A glutamate on a helix, one turn from a lysine and one from a leucine, marked the site on the target, a retrotransposon gag domain-containing protein from Austropuccinia psidii MF-1. The binder was an antibody Fv. Every structure and outcome here was predicted by a model, and no binding was measured.

Target: MKVLEFFDGTQPFKVRSFIQSCQLIFHNDPENFSQDGKKVLYATSFLIGRAAKWIEPYLPNLTNQDPNYLLNSWKLFESQLLTLFGDPSEVRKAESELDSLRMKEGGNVLLYIA

Starting design: VH: QVQLTESGPGLVAPSQSLSITCTVSGFSLSDFRLHWVRQPPGKGLEWLVVIIVEDHAQYNSALKSRLSISKDNSKSQVFLKMNSLQTDDTAMYYCARIRFNGYWGQGTTLTVSS VL: DIELTQSPATLSVTPGDSVSLSCRASQSVSDLLHWYQQKSHESPRLLIKYADELESGIPSRFSGSGSGTDFTLSINSVETEDFGMYFCQQSESLEYTFGGGTKLEIK

Folding the sequences together gives this model.
């Protein structure tokens, strides 16, 4: 059985490998991981240090059924993990590219609407 | 209501093995890590082991060769075994959900004496 | 592993005094330092998490401060129920460690 490494959030370059390892585990056991809530709880079991501190406030509310609640969405969990512990330059690059697109769309929208 | 209750043999002879059980209620063992910590009489706390989802465990490196941990999710029980007991293993043994609200059992006393 | 050194080993005080307890880590634990109270024949009770966050149900006379390697637990106007042992604990590493404790006793 593959052993998932603990993730402490201090090494940004490990974020993607942690996510990929989780996804491989989910793929190999689809019946156990048919729901995103199970995926997220499994991953949180391997969080320590800073990463554990981040997730702690969400754990008392395990019965929350809101699909936008962090523990109910693998996609949201993955996105927040990358944002909080990933490479800051990649986050800024993605934000800069989005702002550049909004600048072009804003100008085009004004011409388009006008 | 989160509760943790330890049970064990009380008195064990040197060189024998210890087996203690933590029974939990108010949460699922599949969702949370559980720790064992011991405290010799009149002394401080010593962390022993954490058991994680899917029976992965991390042990105190100084004691690893003598410790093993397992759980039964359907019975809500965690089992700690320690081999080759010595008199300095005499202590109060606690199971705890240390992170995420700090829940501790009342402890069970082990005395190692001939 | 990360050693936690608590000082002083014993504090003798009169109810109403204010006190400070020290915990020093052998390396940075950022703010991942927690404080526990343990009264005689009881299990530890979490007081402060993440250096300065008061746990629910803990009286406001308790407070924590510090970051990195130096941490302080403060009790403003000690009450008779506060006497006992106090431990710090770090969660920076997976191998948790505890300090040796400070005994708060009546003078």
């Amino acid at each position: 059985m593959k052993v998932l490494e603990f993730f402490d959030g201090t090494q940004p370059f490990k974020v993607r490998s942690f996510i990929q390892s989780c996804q491989l585990i989910f793929h190999n056991d689809p019946e156990n991981f048919s729901q995103d809530g199970k995926k997220v709880l499994y991953a949180t079991s391997f969080l320590i240090g800073r990463a554990a501190k981040w997730i702690e406030p969400y754990l008392p509310n395990l019965t929350n059924q809101d699909p936008n609640y962090l523990l109910n969405s693998w996609k949201l969990f993955e996105s927040q993990l990358l944002t909080l512990f990933g490479d800051p330059s990649e986050v800024r690059k993605a934000e800069s590219e989005l702002d550049s697109l909004r600048m072009k769309e804003g100008g085009n929208v004004l011409l388009y609407i006008a | 209501q989160v509760q943790l209750t330890e049970s064990g043999p009380g008195l064990v002879a040197p060189s024998q093995s210890l087996s203690i059980t933590c029974t939990v209620s108010g949460f699922s063992l599949s969702d949370f890590r559980l720790h064992w910590v011991r405290q010799p009489p009149g002394k401080g706390l010593e962390w022993l082991v954490v058991i994680i989802v899917e029976d992965h465990a991390q042990y105190n490196s100084a004691l690893k060769s003598r410790l093993s941990i397992s759980k039964d999710n359907s019975k809500s029980q965690v089992f700690l075994k320690m081999n080759s007991l010595q008199t300095d293993d005499t202590a109060m043994y606690y199971c705890a959900r240390i992170r995420f609200n700090g829940y501790w059992g009342q402890g069970t006393t082990l005395t190692v004496s001939s | 592993d990360i050693e936690l050194t608590q000082s002083p080993a014993t504090l003798s005080v009169t109810p109403g005094d204010s006190v400070s307890l020290s915990c020093r880590a052998s390396q940075s634990v950022s703010d991942l330092l927690h404080w526990y109270q343990q009264k005689s024949h009881e299990s530890p009770r979490l007081l402060i998490k993440y250096a300065d966050e008061l746990e629910s149900g803990i009286p406001s006379r308790f407070s924590g401060s510090g970051s990195g390697t130096d941490f302080t637990l403060s009790i403003n106007s000690v009450e008779t129920e506060d006497f006992g042992m106090y431990f710090c604990q770090q969660s920076e590493s997976l191998e948790y460690t505890f300090g040796g404790g400070t005994k708060l006793e009546i003078k």

H: and L: mark the antibody's heavy and light chains, each numbered sequentially; unprefixed residues belong to the target.

The first mutant changed H:phenylalanine 32 to leucine in CDR-H1, where the ring had rested on Leu62. It came out ahead in the prediction and became the running best. The leucine made no lasting target contact, so the contacts left the gain unexplained.

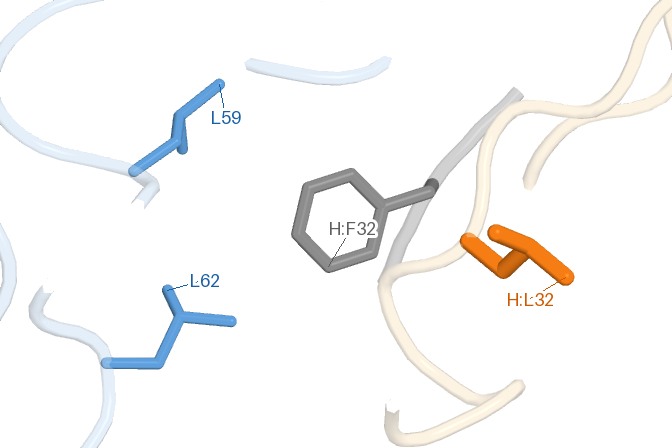
H:phenylalanine 32 (gray) to leucine (orange), with the target's Leu59 and Leu62 in blue. The close-ups each come from a single predicted structure, whose polar contacts are dashed; the text follows the consensus of the predictions, so the two can differ.

Changing L:glutamate 92 to lysine reversed a CDR-L3 charge that had grazed Thr10 and Gly49. The prediction put this mutant behind. The lysine only brushed Ile48 and Gly49, offering no clear reason.

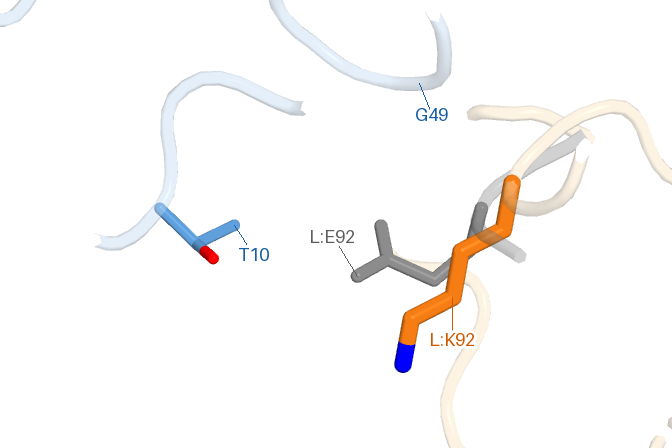
L:glutamate 92 to lysine, with Thr10 and Gly49.

In CDR-L2, L:tyrosine 50 to glutamate replaced a ring that lay against Lys53 and Glu56 and hydrogen-bonded to the latter. The mutant came out far behind, and the antibody could not be placed reliably. Losing the ring and setting an acid beside Glu56 probably both hurt.

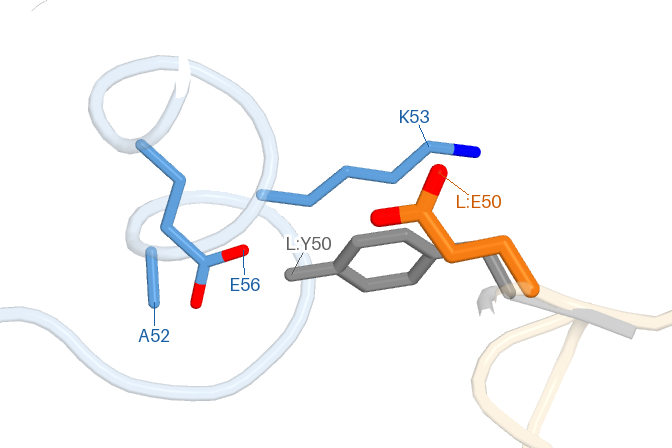
L:tyrosine 50 to glutamate, with Ala52, Lys53 and Glu56.

Next came H:serine 30 to threonine, H:isoleucine 52 to valine and H:arginine 99 to phenylalanine. The serine had no stable partner, the CDR-H2 isoleucine covered Phe6, Ser45 and Phe46, and the CDR-H3 arginine hydrogen-bonded to Thr44's backbone. This mutant came out ahead, and all three changes were kept. H:Thr30 grazed Lys38, H:Val52 held the same patch, and H:Phe99 settled on Ala52, Ile55 and Leu59, while salt bridges joined H:Asp31 to Lys38 and L:Lys49 to Glu56. A ring plausibly suited that nonpolar helix face, though no change was isolated.

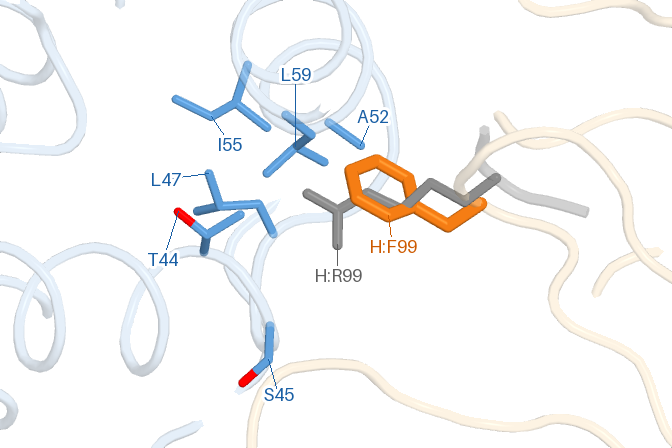
H:arginine 99 to phenylalanine, with Thr44, Ala52, Ile55 and Leu59.

Another mutant combined L:aspartate 31 to valine, L:tyrosine 50 to methionine and L:leucine 94 to isoleucine. The CDR-L1 aspartate had paired with Lys53, the tyrosine had held Lys53 and Glu56, and the leucine had touched Phe6 and Ile48. It fell far behind in the prediction, with no dependable arrangement. Removing polar partners from both charged residues was a likely cause.

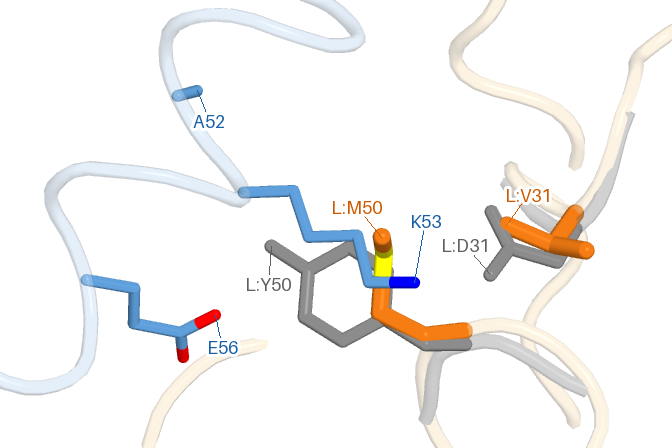
L:tyrosine 50 to methionine and L:aspartate 31 to valine, laid onto the earlier pose beside Ala52, Lys53 and Glu56.

H:valine 52 to glutamine, L:leucine 32 to valine and L:tyrosine 50 to tryptophan followed. The valine had covered Phe6, Ser45 and Phe46, the leucine Gly49, Arg50 and Lys53, and the tyrosine Lys53 and Glu56. Together they came out far behind. L:Trp50 kept the Glu56 hydrogen bond and H:Gln52 added one to Ser45's backbone, but L:Val32 reached only Gly49, and H:Phe99 lost Leu59. Thinner packing, or a polar amide against two phenylalanines, may have outweighed the added bond.

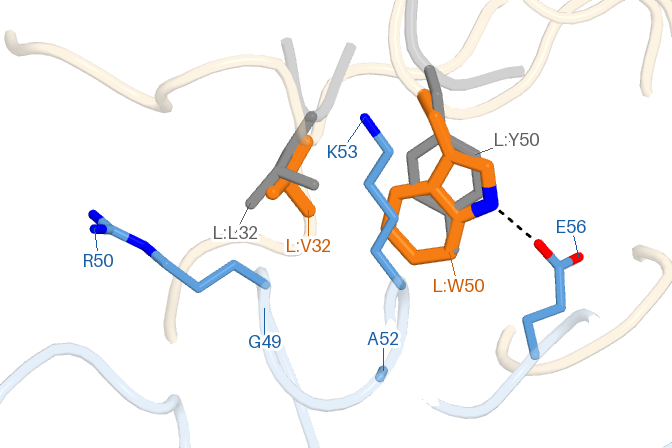
L:tyrosine 50 to tryptophan and L:leucine 32 to valine, with Gly49, Arg50, Lys53 and Glu56.

L:glutamate 92 to lysine recurred on the newer running best, where the glutamate still skimmed Thr10 and Gly49. Again it came out behind. The lysine's faint contact with Gly49 did not explain why.

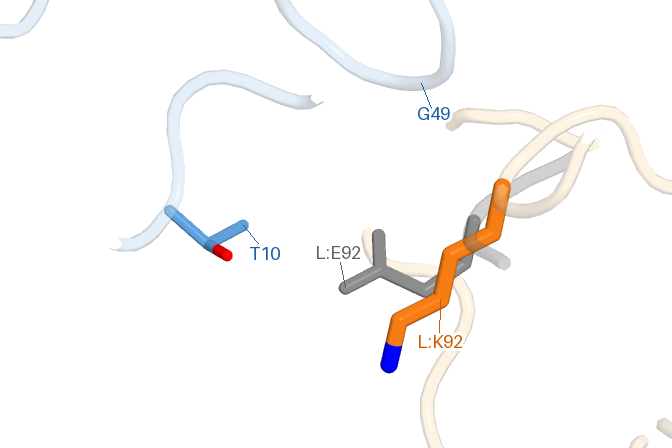
L:glutamate 92 to lysine, beside Thr10 and Gly49.

Pairing H:phenylalanine 99 to arginine with L:aspartate 31 to isoleucine replaced the ring on Ala52, Ile55 and Leu59 and the acid bridging to Lys53. The prediction left this mutant far behind, its placement uncertain. Earlier designs had docked with H:Arg99, which cast suspicion on the lost salt bridge, although both changes could have contributed.

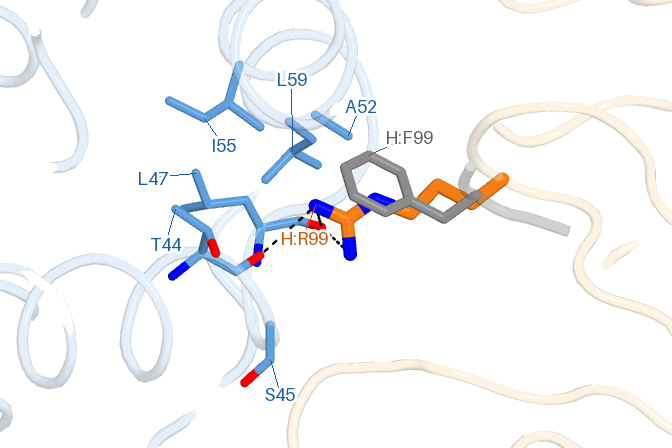
H:phenylalanine 99 to arginine, with Thr44, Ala52, Ile55 and Leu59.

In CDR-H3, H:phenylalanine 100 to proline exchanged a ring lying on Glu56, Leu59 and Pro60. The mutant came out ahead and became the running best. Proline retained Glu56 and Leu59, while Glu56 gained packing from H:Phe99 and a backbone hydrogen bond with H:Asn101. Proline's restricted backbone may have held the loop in a shape that positioned its neighbors better.

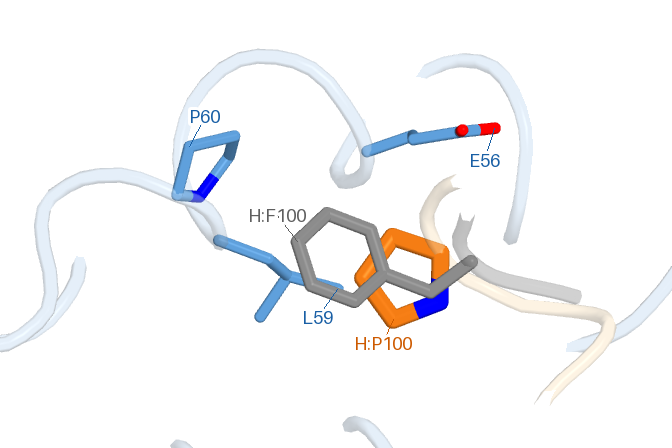
H:phenylalanine 100 to proline, with Glu56, Leu59 and Pro60.

H:leucine 32 to glycine came with L:leucine 32 to aspartate. The former leucine had grazed Leu59, and the latter had lain across Gly49, Arg50 and Lys53. This pair landed far behind and yielded no trustworthy complex. Despite the positive charges nearby, a short acid perhaps could not replace leucine's packing, and glycine may have loosened CDR-H1.

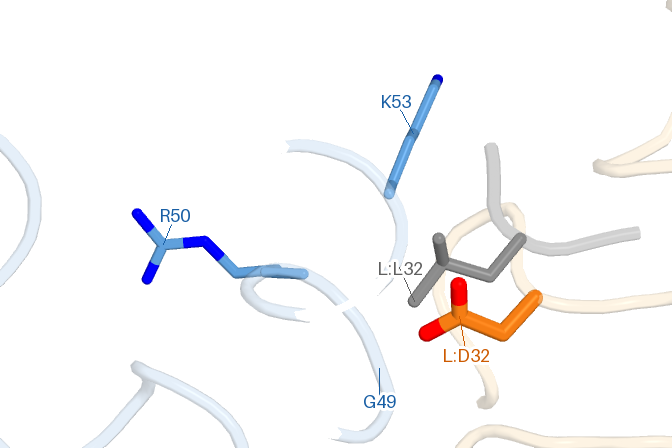
L:leucine 32 to aspartate, with Gly49, Arg50 and Lys53.

The next mutant carried H:leucine 32 to isoleucine, H:phenylalanine 99 to tryptophan and L:leucine 94 to valine. The old residues had, respectively, brushed Leu59, covered Ala52, Ile55, Glu56 and Leu59, and touched Phe6 and Ile48. It came out about level in the prediction and was not kept. H:Ile32 had no persistent contact, and L:Val94 retained both partners. H:Trp99 hydrogen-bonded to Glu56 and Ala52's backbone, but H:Asn101 lost its bond, so gains and losses possibly canceled.

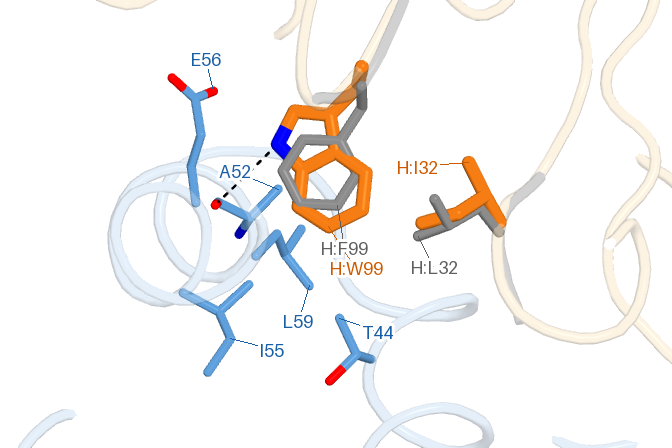
H:phenylalanine 99 to tryptophan and H:leucine 32 to isoleucine, with Ala52, Ile55, Glu56 and Leu59.

H:proline 100 to glycine altered the residue resting on Glu56 and Leu59. This mutant came out behind. Glycine scarcely reached either, and Glu56 lost its contacts with H:Phe99 and H:Asn101, consistent with a slacker loop.

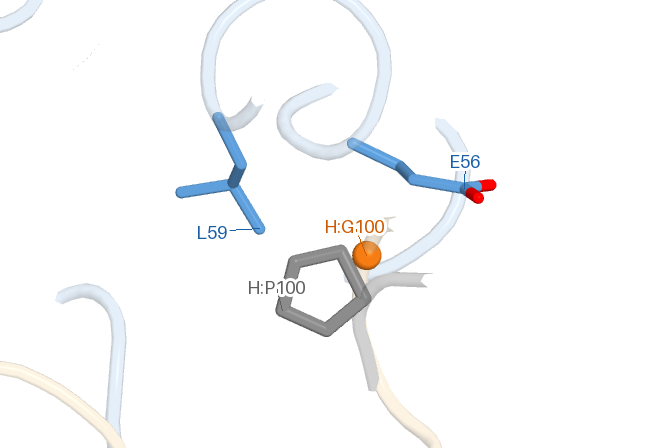
H:proline 100 to glycine, with Glu56 and Leu59.

H:phenylalanine 99 to tyrosine added a hydroxyl to the ring on Ala52, Ile55, Glu56 and Leu59. In the prediction it fell behind. Tyrosine hydrogen-bonded to Ala52's backbone but left Ile55, and both H:Asn101 and L:Tyr50 lost their bonds to Glu56. The new bond apparently did not repay that disruption.

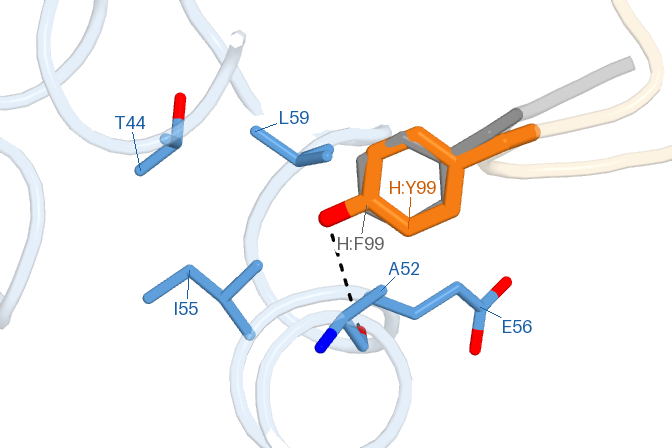
H:phenylalanine 99 to tyrosine, with Ala52, Ile55, Glu56 and Leu59.

H:histidine 56 to glutamate arrived alongside L:glutamate 92 to lysine. The CDR-H2 histidine had leaned on Val3 and Phe46, while the glutamate had skimmed Gly49. The pair came out ahead, and both were carried forward. H:Glu56 kept Phe46 and hydrogen-bonded to Tyr42, H:Glu54 gained a bond to Asn32, and L:Lys92 grazed Asp8, Ile48 and Gly49. Since the lysine alone had twice fallen behind, H:Glu56 was the likelier source of the gain, though it was never tried alone.

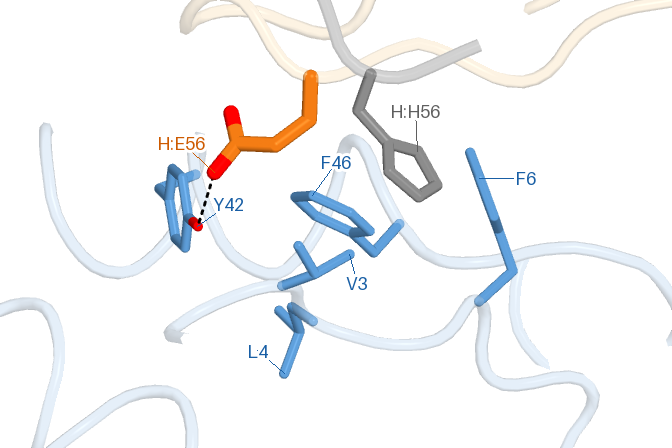
H:histidine 56 to glutamate, with Val3, Tyr42 and Phe46.

H:asparagine 101 to leucine and L:aspartate 31 to serine changed the backbone partner of Glu56 and the charged partner of Lys53. The mutant came out far behind, without a credible docking. Serine could not supply the salt bridge, a plausible cause that could not be separated from the CDR-H3 change.

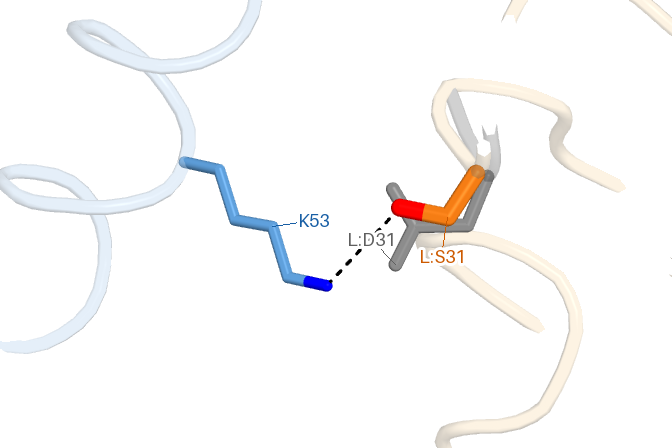
L:aspartate 31 to serine, with Lys53.

Then came H:leucine 32 to alanine, L:leucine 32 to isoleucine and L:leucine 94 to phenylalanine. The first leucine by then touched Leu59 and Leu62, the second Gly49, Arg50 and Lys53, and the third Phe6 and Ile48. The prediction placed this mutant behind. L:Phe94 kept both partners, but H:Ala32 lost its hold and L:Ile32 missed Arg50, suggesting that reduced packing was responsible.

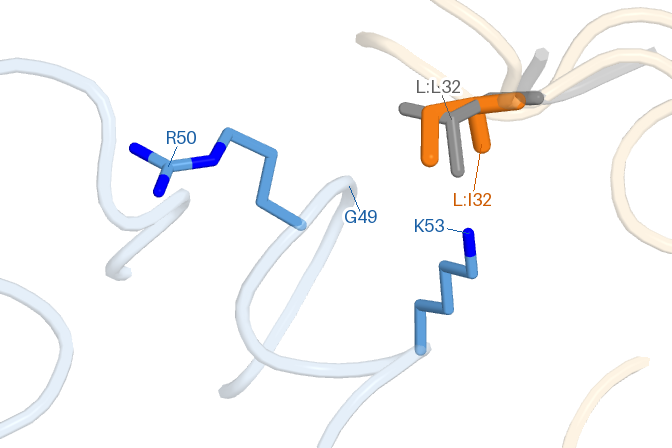
L:leucine 32 to isoleucine, with Gly49, Arg50 and Lys53.

Another mutant joined H:asparagine 101 to tyrosine, L:leucine 32 to alanine and L:serine 93 to arginine. The asparagine had bonded to Glu56, the leucine had spanned Gly49, Arg50 and Lys53, and the serine had brushed Ile48. It came out far behind, with no reliable position on the target. Lost packing or crowding by the larger side chains might have been to blame.

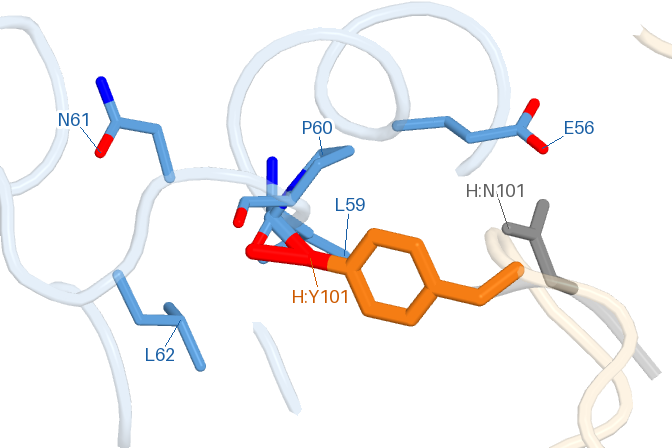
H:asparagine 101 to tyrosine, with Glu56, Leu59 and Pro60.

H:proline 100 to glycine was repeated on the updated running best, where proline still sat on Glu56 and Leu59. This time it fell far behind. Glycine hardly met either, and CDR-H1 lost packing on Leu62 and Ser45, hinting that flexibility here unsettled a neighboring loop.

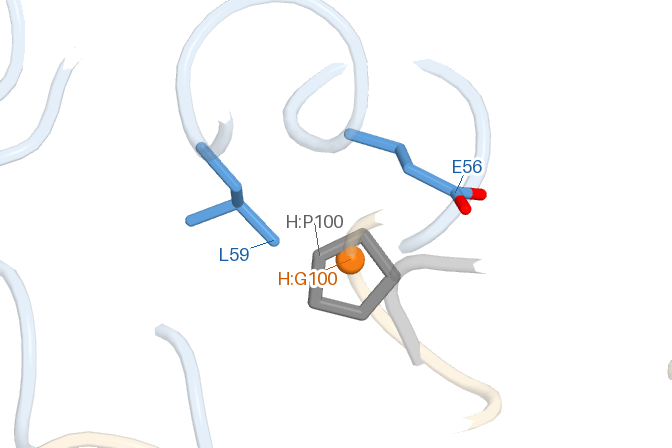
H:proline 100 to glycine, beside Glu56 and Leu59.

The overall best carried H:Thr30, H:Leu32, H:Val52, H:Glu56, H:Phe99, H:Pro100 and L:Lys92. It came out far ahead of the start in the prediction, with a confidently modelled interface.

Final design: VH: QVQLTESGPGLVAPSQSLSITCTVSGFSLTDLRLHWVRQPPGKGLEWLVVIVVEDEAQYNSALKSRLSISKDNSKSQVFLKMNSLQTDDTAMYYCARIFPNGYWGQGTTLTVSS VL: DIELTQSPATLSVTPGDSVSLSCRASQSVSDLLHWYQQKSHESPRLLIKYADELESGIPSRFSGSGSGTDFTLSINSVETEDFGMYFCQQSKSLEYTFGGGTKLEIK

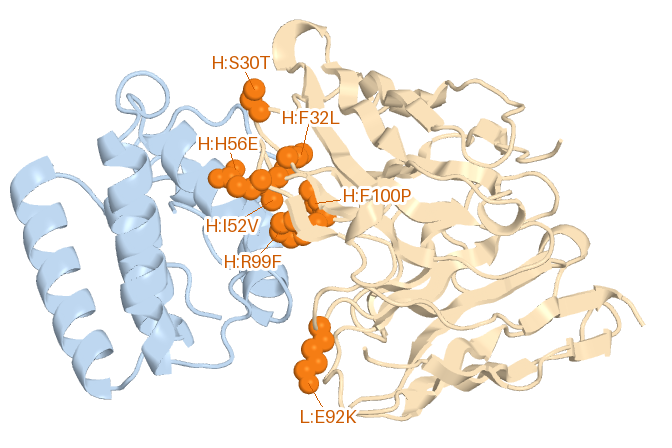
The final complex, with the target pale blue, the binder pale orange and the changed side chains as orange spheres.

The predictions favored a binder that met Lys53 with an acid at L:31 and a leucine at L:32, and surrounded Glu56 with L:Tyr50, L:Lys49 and the backbone of H:Asn101. They preferred phenylalanine, or possibly tryptophan, at H:99 against Ala52 and Leu59, with a rigid proline beside it. Nonpolar side chains at H:52 and L:94 covered Phe6, Phe46 and Ile48, while glutamates at H:54 and H:56 engaged Asn32, Lys38 and Tyr42. The predictions disfavored an acid at L:50, tyrosine at H:99, glycine at H:100, and every combination that replaced L:Asp31 or L:Leu32. An added hydrogen bond brought no predicted benefit when existing bonds to the target's Glu56 were lost with it.